The target is an ArnR1-like winged helix-turn-helix domain-containing protein from unclassified Nitrososphaerota, possibly a single domain of it. The site spans a helical surface and the neighboring strands and loops. The binder is a 121-residue nanobody, numbered sequentially rather than by an antibody scheme.

Target sequence: MSAAYGTNLMSSVMEGKTISRKVNFRCKHEILRDILGYVKEQPRIKTHIMHHCNLSYTMLSFYLQLCIGMGLLVWDLSNSGALRITESGHRLFQVLMMLKGGM

Starting nanobody: QVQLVESGGGLVQAGGSLRLSCAASGRTSGIDGMGWFRQAPGKEREFVAVVYWPGGTTDYAHSVKGRFTISRDNAKNTVYLQMNSLKPEDTAVYYCAVNRILSAIEPKIYWGQGTQVTVSS

Folding the sequences together gives this model.
Amino acid sequence: MSAAYGTNLMSSVMEGKTISRKVNFRCKHEILRDILGYVKEQPRIKTHIMHHCNLSYTMLSFYLQLCIGMGLLVWDLSNSGALRITESGHRLFQVLMMLKGGM
Amino acid sequence: QVQLVESGGGLVQAGGSLRLSCAASGRTSGIDGMGWFRQAPGKEREFVAVVYWPGGTTDYAHSVKGRFTISRDNAKNTVYLQMNSLKPEDTAVYYCAVNRILSAIEPKIYWGQGTQVTVSS
């Protein structure tokens, strides 16, 4: 790789990586962070999570099963149909935010 | 099926205390939380308290905060509601409820038959 290629490659990778990865898909930890961040503010129903986090129904179902199974979210007994964050969910969110912020 | 057995209800003078218990039996897999609701005559059933298995998080209705304490016996799928400083307004049938996870789409809520709490002035 020449210096000119290396410079253009870095610029292209940075722009392409940002745009392509945002458009095509997110890493699992990015989706988890988005879900936990939204639900930590208040209990949320499924359709609001799906819209806010830009998830398909299939992806929503997968990540909710994951979050509930890991004990990060629970169904809110006092607010039927809503999910609420647990202490473990809060802790994981803080870790995921540190990874985003460049720890 | 999940079966819920409530106990500890009764008649108590205002300012007194009662302790309710609720034990879950039968198909208890997937229980994620247990709590209490109450229904006074002529009123809608209202939330009282909940404890969730993940993290042991608790929550209370505003009207009972500071007076009621919910706790859990991890080994027995049993929850307790310690009710202190009881008021006539606390008179109601108290129902145990559980969240049981059947799918990520919606939990199923199971109810006990209720136990009467009567607070006399």
């Amino acid at each position: 790789m020449s210096a000119a290629y290396g410079t253009n490659l870095m610029s292209s990778v940075m722009e392409g990586k940002t745009i392509s990865r945002k458009v095509n898909f997110r890493c699992k930890h990015e989706i988890l962070r988005d879900i936990l961040g939204y639900v930590k503010e208040q209990p949320r129903i499924k359709t609001h999570i799906m819209h806010h986090c830009n998830l398909s129904y299939t992806m929503l179902s997968f990540y909710l099963q994951l979050c509930i199974g890991m004990g990060l979210l629970v169904w809110d007994l006092s607010n039927s149909g809503a999910l609420r964050i647990t202490e473990s969910g809060h802790r994981l969110f803080q870790v995921l935010m540190m990874l985003k912020g460049g720890m | 099926q999940v079966q819920l057995v409530e106990s500890g209800g009764g008649l108590v003078q205002a300012g007194g205390s009662l302790r309710l218990s609720c034990a879950a039996s039968g198909r208890t897999s997937g229980i994620d939380g247990m709590g209490w609701f109450r229904q006074a005559p002529g009123k809608e059933r209202e939330f009282v308290a909940v404890v969730y298995w993940p993290g042991g998080t608790t929550d209370y209705a505003h009207s009972v905060k500071g007076r009621f304490t919910i706790s859990r016996d991890n080994a027995k799928n049993t929850v307790y509601l310690q009710m202190n400083s009881l008021k006539p307004e606390d008179t109601a049938v108290y129902y145990c409820a559980v969240n049981r996870i059947l799918s990520a789409i919606e939990p199923k809520i199971y109810w006990g038959q209720g136990t009467q709490v009567t607070v006399s002035s």

The starting interface centered on target Trp75 and Leu77. Binder Ile101 and Pro107 lay against the tryptophan, while binder Phe37, Val50, Asn99 and Ile109 surrounded the leucine. All structures and outcomes here are a structural model's predictions, plausible but untested by experiment.

## Trial 1: N99T+P107N

In the binder's CDR3, Asn99 hydrogen-bonded to the backbone of target Trp75 and touched Leu77, while Pro107 rested against Trp75. Replacing both was expected to reduce affinity greatly. The variant could not be placed reliably, perhaps because threonine was too short to reach that backbone.

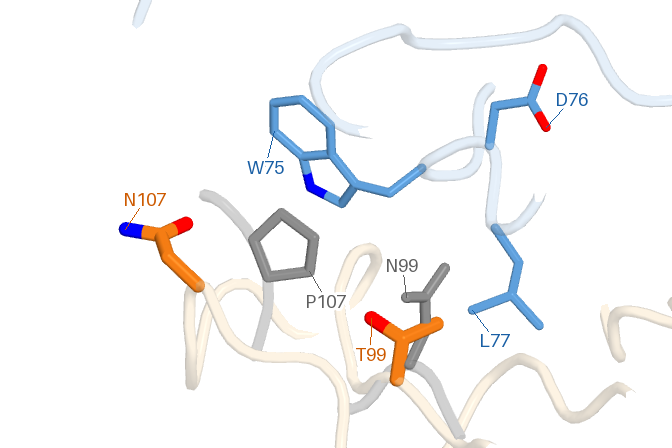
N99T+P107N overlaid on the earlier pose near target Trp75 and Leu77, with old side chains gray, new ones orange and target residues blue. Only one of the repeated predictions is pictured each time, with dashes for its possible hydrogen bonds; the text follows the consensus of the predictions, so the two can differ.

## Trial 2: N99H+P107G

The same two partners of target Trp75 became histidine and glycine. This variant was a far poorer predicted binder than the start. Its position was uncertain; a ring at 99 or the loss of proline's rigidity could have been responsible.

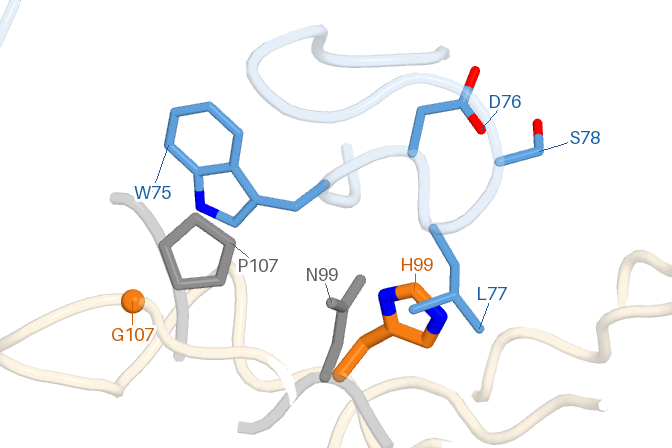
N99H+P107G overlaid on the earlier pose beside target Trp75 to Ser78.

## Trial 3: N99Q+A104G

Binder Asn99, bonded to the target's Trp75 backbone, was lengthened, and Ala104, which had no stable contact, lost its methyl group. The pair was expected to enhance affinity greatly and was carried forward. Gln99 kept the hydrogen bond and lay against Trp75 instead of Leu77, while Gly104 grazed target Gln65. Longer reach or a more flexible loop may have improved the fit.

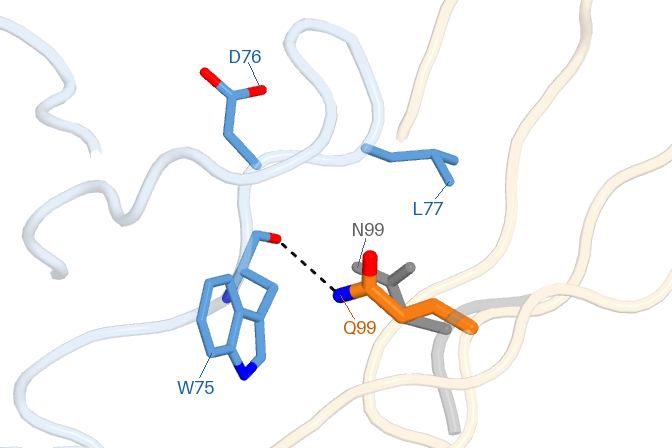
N99Q with target Trp75, Asp76 and Leu77.

## Trial 4: Y52R+I109N

Tyr52, in the binder's CDR2, touched target Val74, Leu77 and Arg84 and hydrogen-bonded to Asp76 and the Leu77 backbone. Binder Ile109 also touched Leu77. The substitutions were computed to be highly unfavorable, and no dependable complex emerged. Plausibly, target Arg84 repelled the arginine and Leu77 lost nonpolar cover.

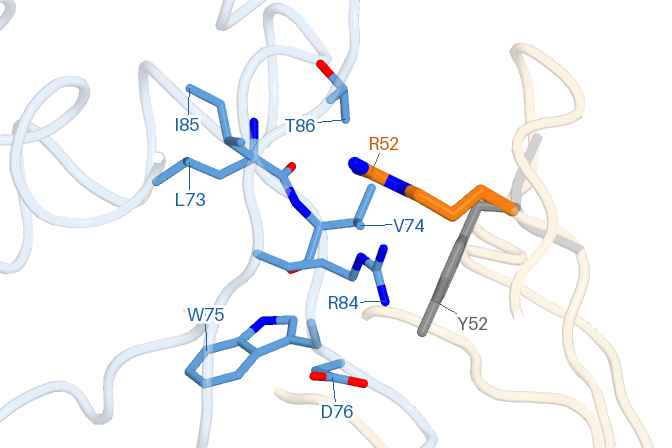
Y52R overlaid on the earlier pose near target Val74, Asp76 and Arg84.

## Trial 5: D59E+I105R+I109R

Binder Asp59 formed a salt bridge with target Arg84. Ile105 touched target Leu64 and Gln65 and bonded through its backbone to Trp75, while Ile109 met target Leu77. The variant was expected to be a much weaker binder. Yet Glu59 kept the bridge, and Arg105 and Arg109 hydrogen-bonded to Gln65 and the Leu77 backbone, respectively. Placing charges beside leucines may have cost more than these bonds returned.

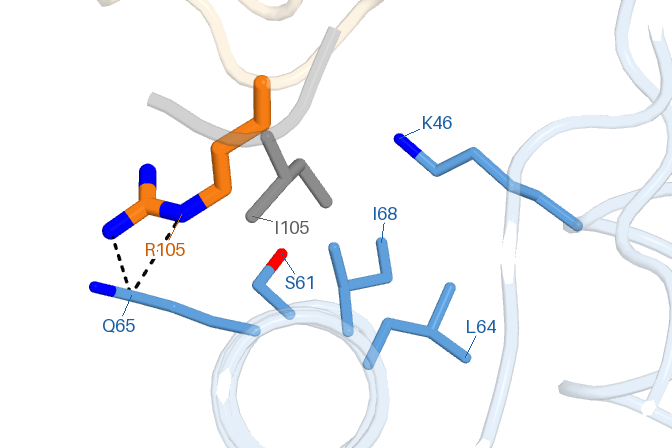
I105R with target Lys46, Leu64 and Gln65.

## Trial 6: Q99D+P107N

Binder Gln99 and Pro107 both touched target Trp75, the glutamine also bonding to its backbone. Changing them was predicted to be very harmful and left the binding mode unresolved. Aspartate is shorter and lacks the amide's hydrogen-bond donor, which may have mattered.

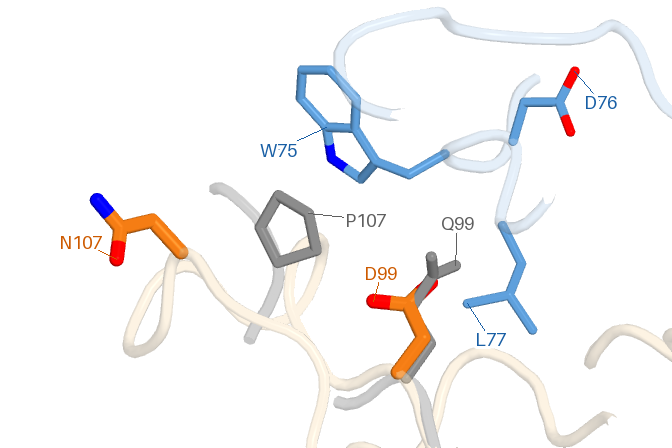
Q99D+P107N overlaid on the earlier pose near target Trp75 and Asp76.

## Trial 7: Q99E+I105T

This trial altered binder Gln99, at target Trp75, and Ile105, at target Leu64 and Gln65. A large reduction in affinity was expected. The model settled on no clear arrangement. Glutamate has glutamine's length but may be repelled by target Asp76, and threonine offers the helix less nonpolar surface.

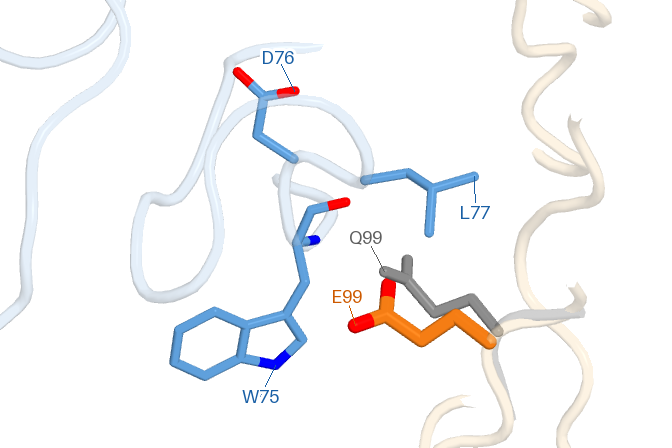
Q99E overlaid on the earlier pose beside target Trp75, Asp76 and Leu77.

## Trial 8: Y52K+D59S

Binder Tyr52 and Asp59 both engaged target Arg84, through packing and a salt bridge, respectively. Their replacement gave a far poorer predicted binder with no well-defined orientation. Adding a positive charge while removing a negative one probably suited the arginine badly.

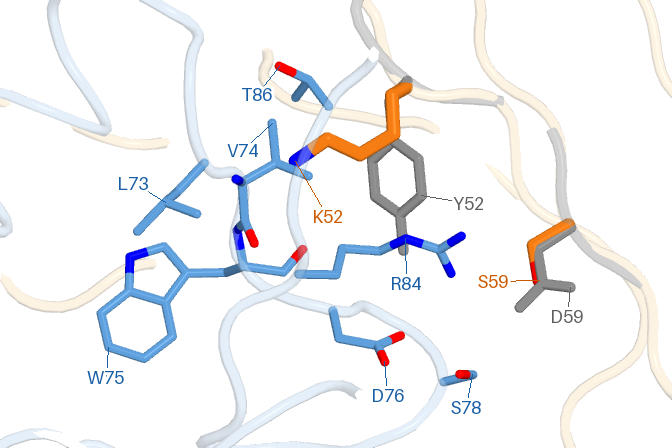
Y52K+D59S overlaid on the earlier pose near target Val74, Asp76 and Arg84.

## Trial 9: P54I+Q99D

Binder Pro54 sat against target Gly71 and Val74, and Gln99 held the target's Trp75 backbone. The pair was computed to be strongly unfavorable, with no trustworthy placement. Aspartate at 99 was shared with trial 6, making it the likelier cause, although it was never tested alone.

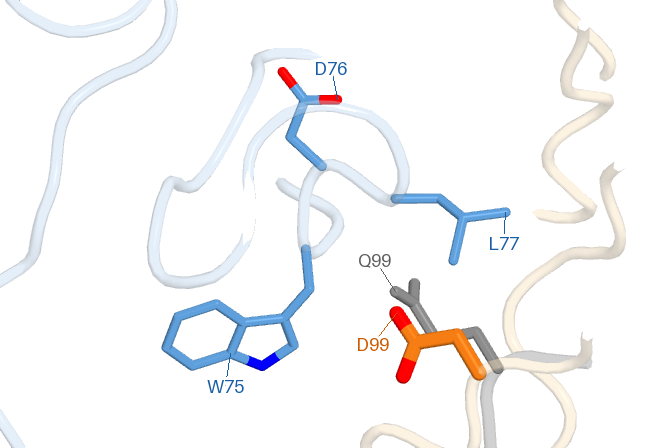
Q99D overlaid on the earlier pose beside target Trp75, Asp76 and Leu77.

## Trial 10: V50I+E106D

Binder Val50 touched target Leu77, while Glu106 formed a salt bridge with target Lys46 and leaned on Trp75. These conservative substitutions were expected to reduce affinity sharply. Asp106 kept the bridge but no longer reached Trp75. Ile50 still met Leu77, but binder Tyr52 lost its packing there, suggesting little tolerance for changes in size.

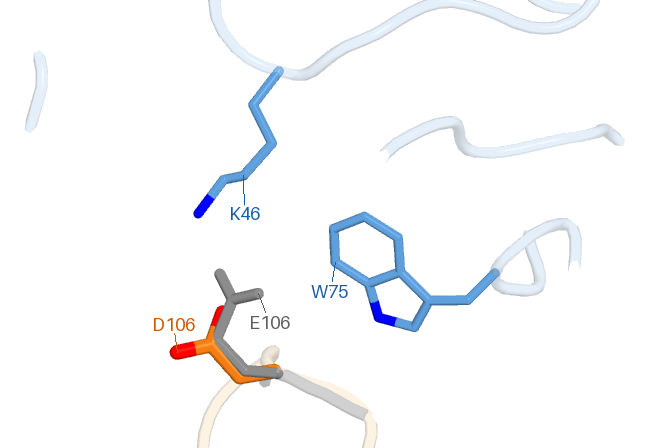
E106D with target Lys46 and Trp75.

## Trial 11: Y52F+P107N

Binder Tyr52 hydrogen-bonded to target Asp76 and the Leu77 backbone, and Pro107 touched target Trp75. The result was expected to be a far weaker binder and could not be positioned with confidence. Phenylalanine keeps the ring but lacks the hydroxyl, so lost hydrogen bonding may have contributed.

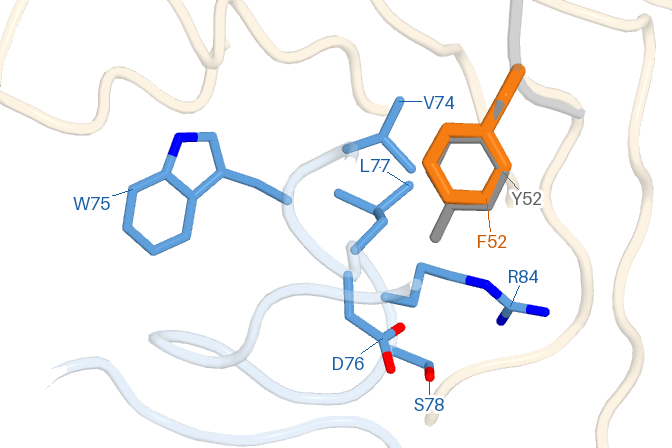
Y52F overlaid on the earlier pose near target Asp76, Leu77 and Arg84.

## Trial 12: P54V+P107Y

Two binder prolines were replaced, Pro54 against target Gly71 and Val74 and Pro107 against target Trp75. The variant was a better predicted binder and became the best design so far. Both positions kept their partners, while Val54 also reached target Thr86 and Tyr107 bonded to the backbone of target Gly81. The wider contact apparently outweighed the loss of hydrogen bonds from binder Tyr52 to target Asp76 and from binder Ile105 to Trp75.

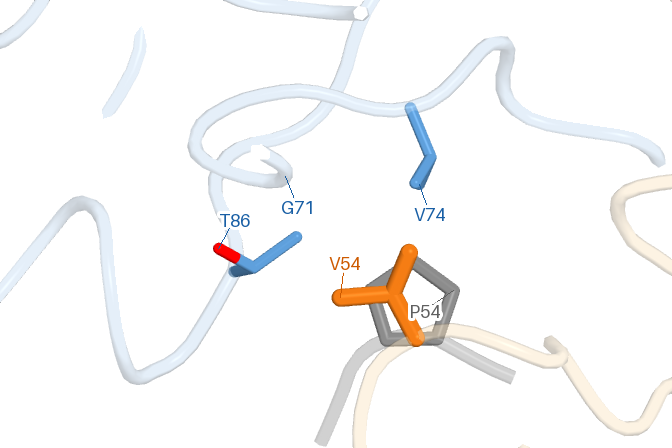
P54V with target Gly71, Val74 and Thr86.

## Trial 13: D32N+R100I+Y107N

Binder Asp32, in CDR1, and Arg100 had no lasting contacts, whereas Tyr107 engaged target Trp75 and Gly81. Together the substitutions were predicted to be helpful, and they were kept. Asn32 and Asn107 both touched Trp75 and bonded to the target backbone, at Trp75 and Ser80, respectively. Binder Gln99 moved its backbone bond to target Leu77, and Ile100 made no steady contact. A neutral amide at 32 may suit the strand better than a carboxylate. Asn107 was acceptable here, hinting that its companion substitutions drove the losses in trials 1, 6 and 11, though the background differed.

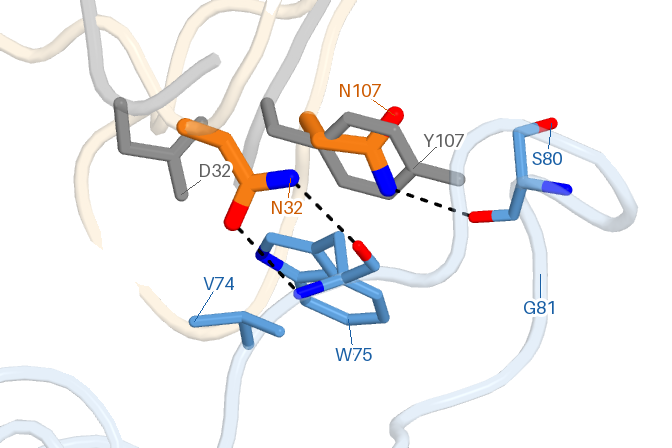
D32N+Y107N with target Trp75, Ser80 and Gly81.

## Trial 14: D59Q+Q99Y

Binder Asp59 paired with target Arg84, and Gln99 touched target Trp75 and Leu77, bonding to the latter's backbone. The change was computed to be very unfavorable. Gln59 traded the salt bridge for a hydrogen bond to target Ser78, and Tyr99 retained only packing with Leu77. Binder Asn32, Phe37 and Val54 also lost contacts, suggesting that the interface had shifted.

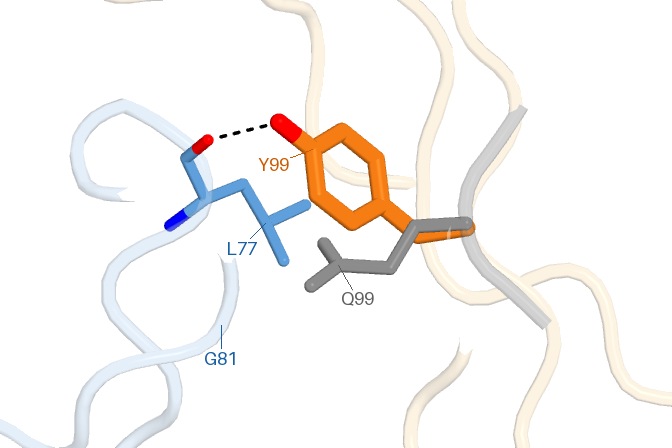
Q99Y near target Leu77 and Gly81, with the earlier binder overlaid on the new pose.

## Trial 15: I105L+N107F

Binder Ile105 now nestled among target Lys46, Tyr57, Leu60, Ser61, Leu64 and Gln65, while Asn107 touched target Trp75 and bonded to Ser80. The variant was a poorer predicted binder. Leu105 gained Trp75 but lost Lys46, Tyr57 and Leu60, and Phe107 lost the hydrogen bond. Binder Glu106 also lost its salt bridge. Isoleucine's branching may fit the helices better, and position 107 may benefit from a polar group.

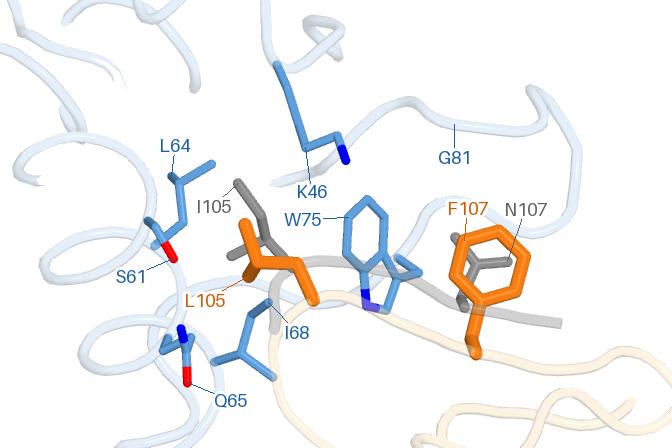
I105L+N107F with target Lys46, Leu64, Gln65 and Trp75.

## Trial 16: Q99L+I101M+E106I

Binder Gln99 bonded to the target's Leu77 backbone, Ile101 touched target Ile68, and Glu106 paired with target Lys46. Replacing all three was predicted to be severely harmful. No reliable complex was obtained, possibly because nonpolar side chains could supply neither the hydrogen bond nor the salt bridge.

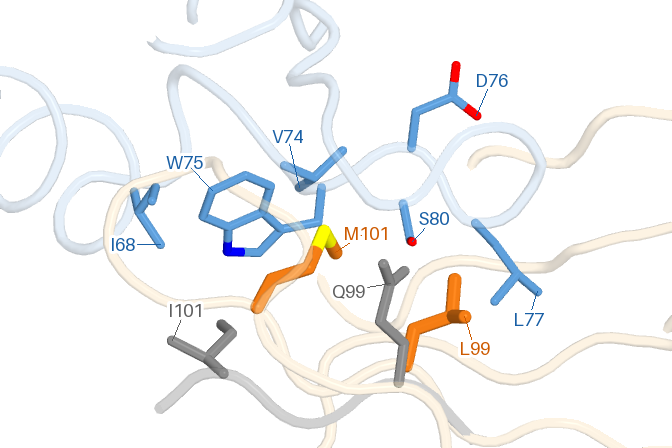
Q99L+I101M overlaid on the earlier pose near target Ile68, Trp75 and Leu77.

## Trial 17: Y52R+I105R+I109R

Arginine replaced binder Tyr52, which lay against target Val74 and Arg84, Ile105 on the target helices, and Ile109 beside target Leu77 and Ser80. This was expected to reduce affinity greatly, and the geometry was left uncertain. Added positive charge probably suited neither the nonpolar patches nor target Lys46 and Arg84.

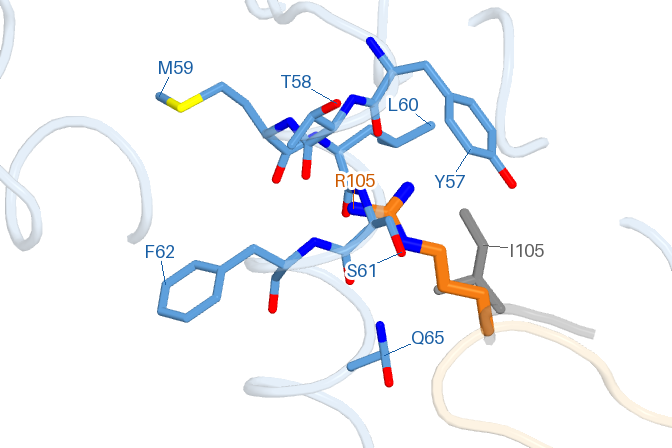
I105R overlaid on the earlier pose near target Tyr57, Leu60, Ser61 and Gln65.

## The resulting design and the target's preferences

The best design overall came from trial 13 and carried D32N+P54V+N99Q+R100I+A104G+P107N. It was expected to be a far stronger binder than the start.

Final nanobody: QVQLVESGGGLVQAGGSLRLSCAASGRTSGINGMGWFRQAPGKEREFVAVVYWVGGTTDYAHSVKGRFTISRDNAKNTVYLQMNSLKPEDTAVYYCAVQIILSGIENKIYWGQGTQVTVSS

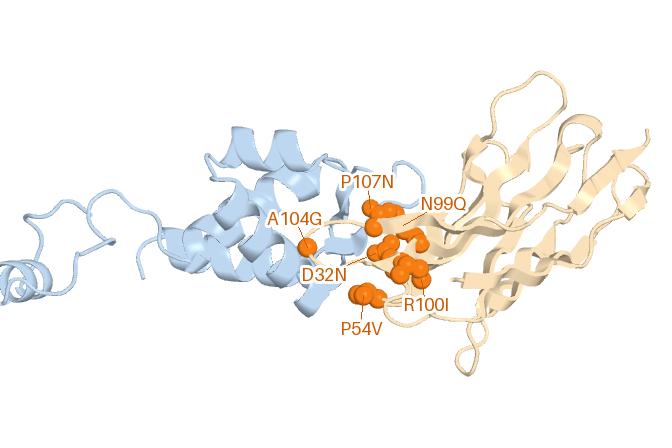
The final complex, with the target pale blue, the binder pale orange and side chains that differ from the start as orange spheres.

Because substitutions always came in groups, preferences at single positions remain inferences. The predictions favored neutral amides at binder positions 32, 99 and 107, bonding to the target backbone at Trp75, Leu77 and Ser80. They also favored nonpolar cover, with binder Phe37, Val50 and Ile109 around target Leu77, Val54 on target Val74, and Ile101 and Ile105 on the helices. Binder Tyr52 supplied both a ring and a hydroxyl, while the acids Asp59 and Glu106 paired with target Arg84 and Lys46.

The predictions disfavored variants with positive charge at binder positions 52, 105 or 109, with acidic, aromatic or aliphatic residues at 99, or lacking either salt bridge. Even variants with modest changes of shape, such as V50I+E106D, were expected to bind much less well.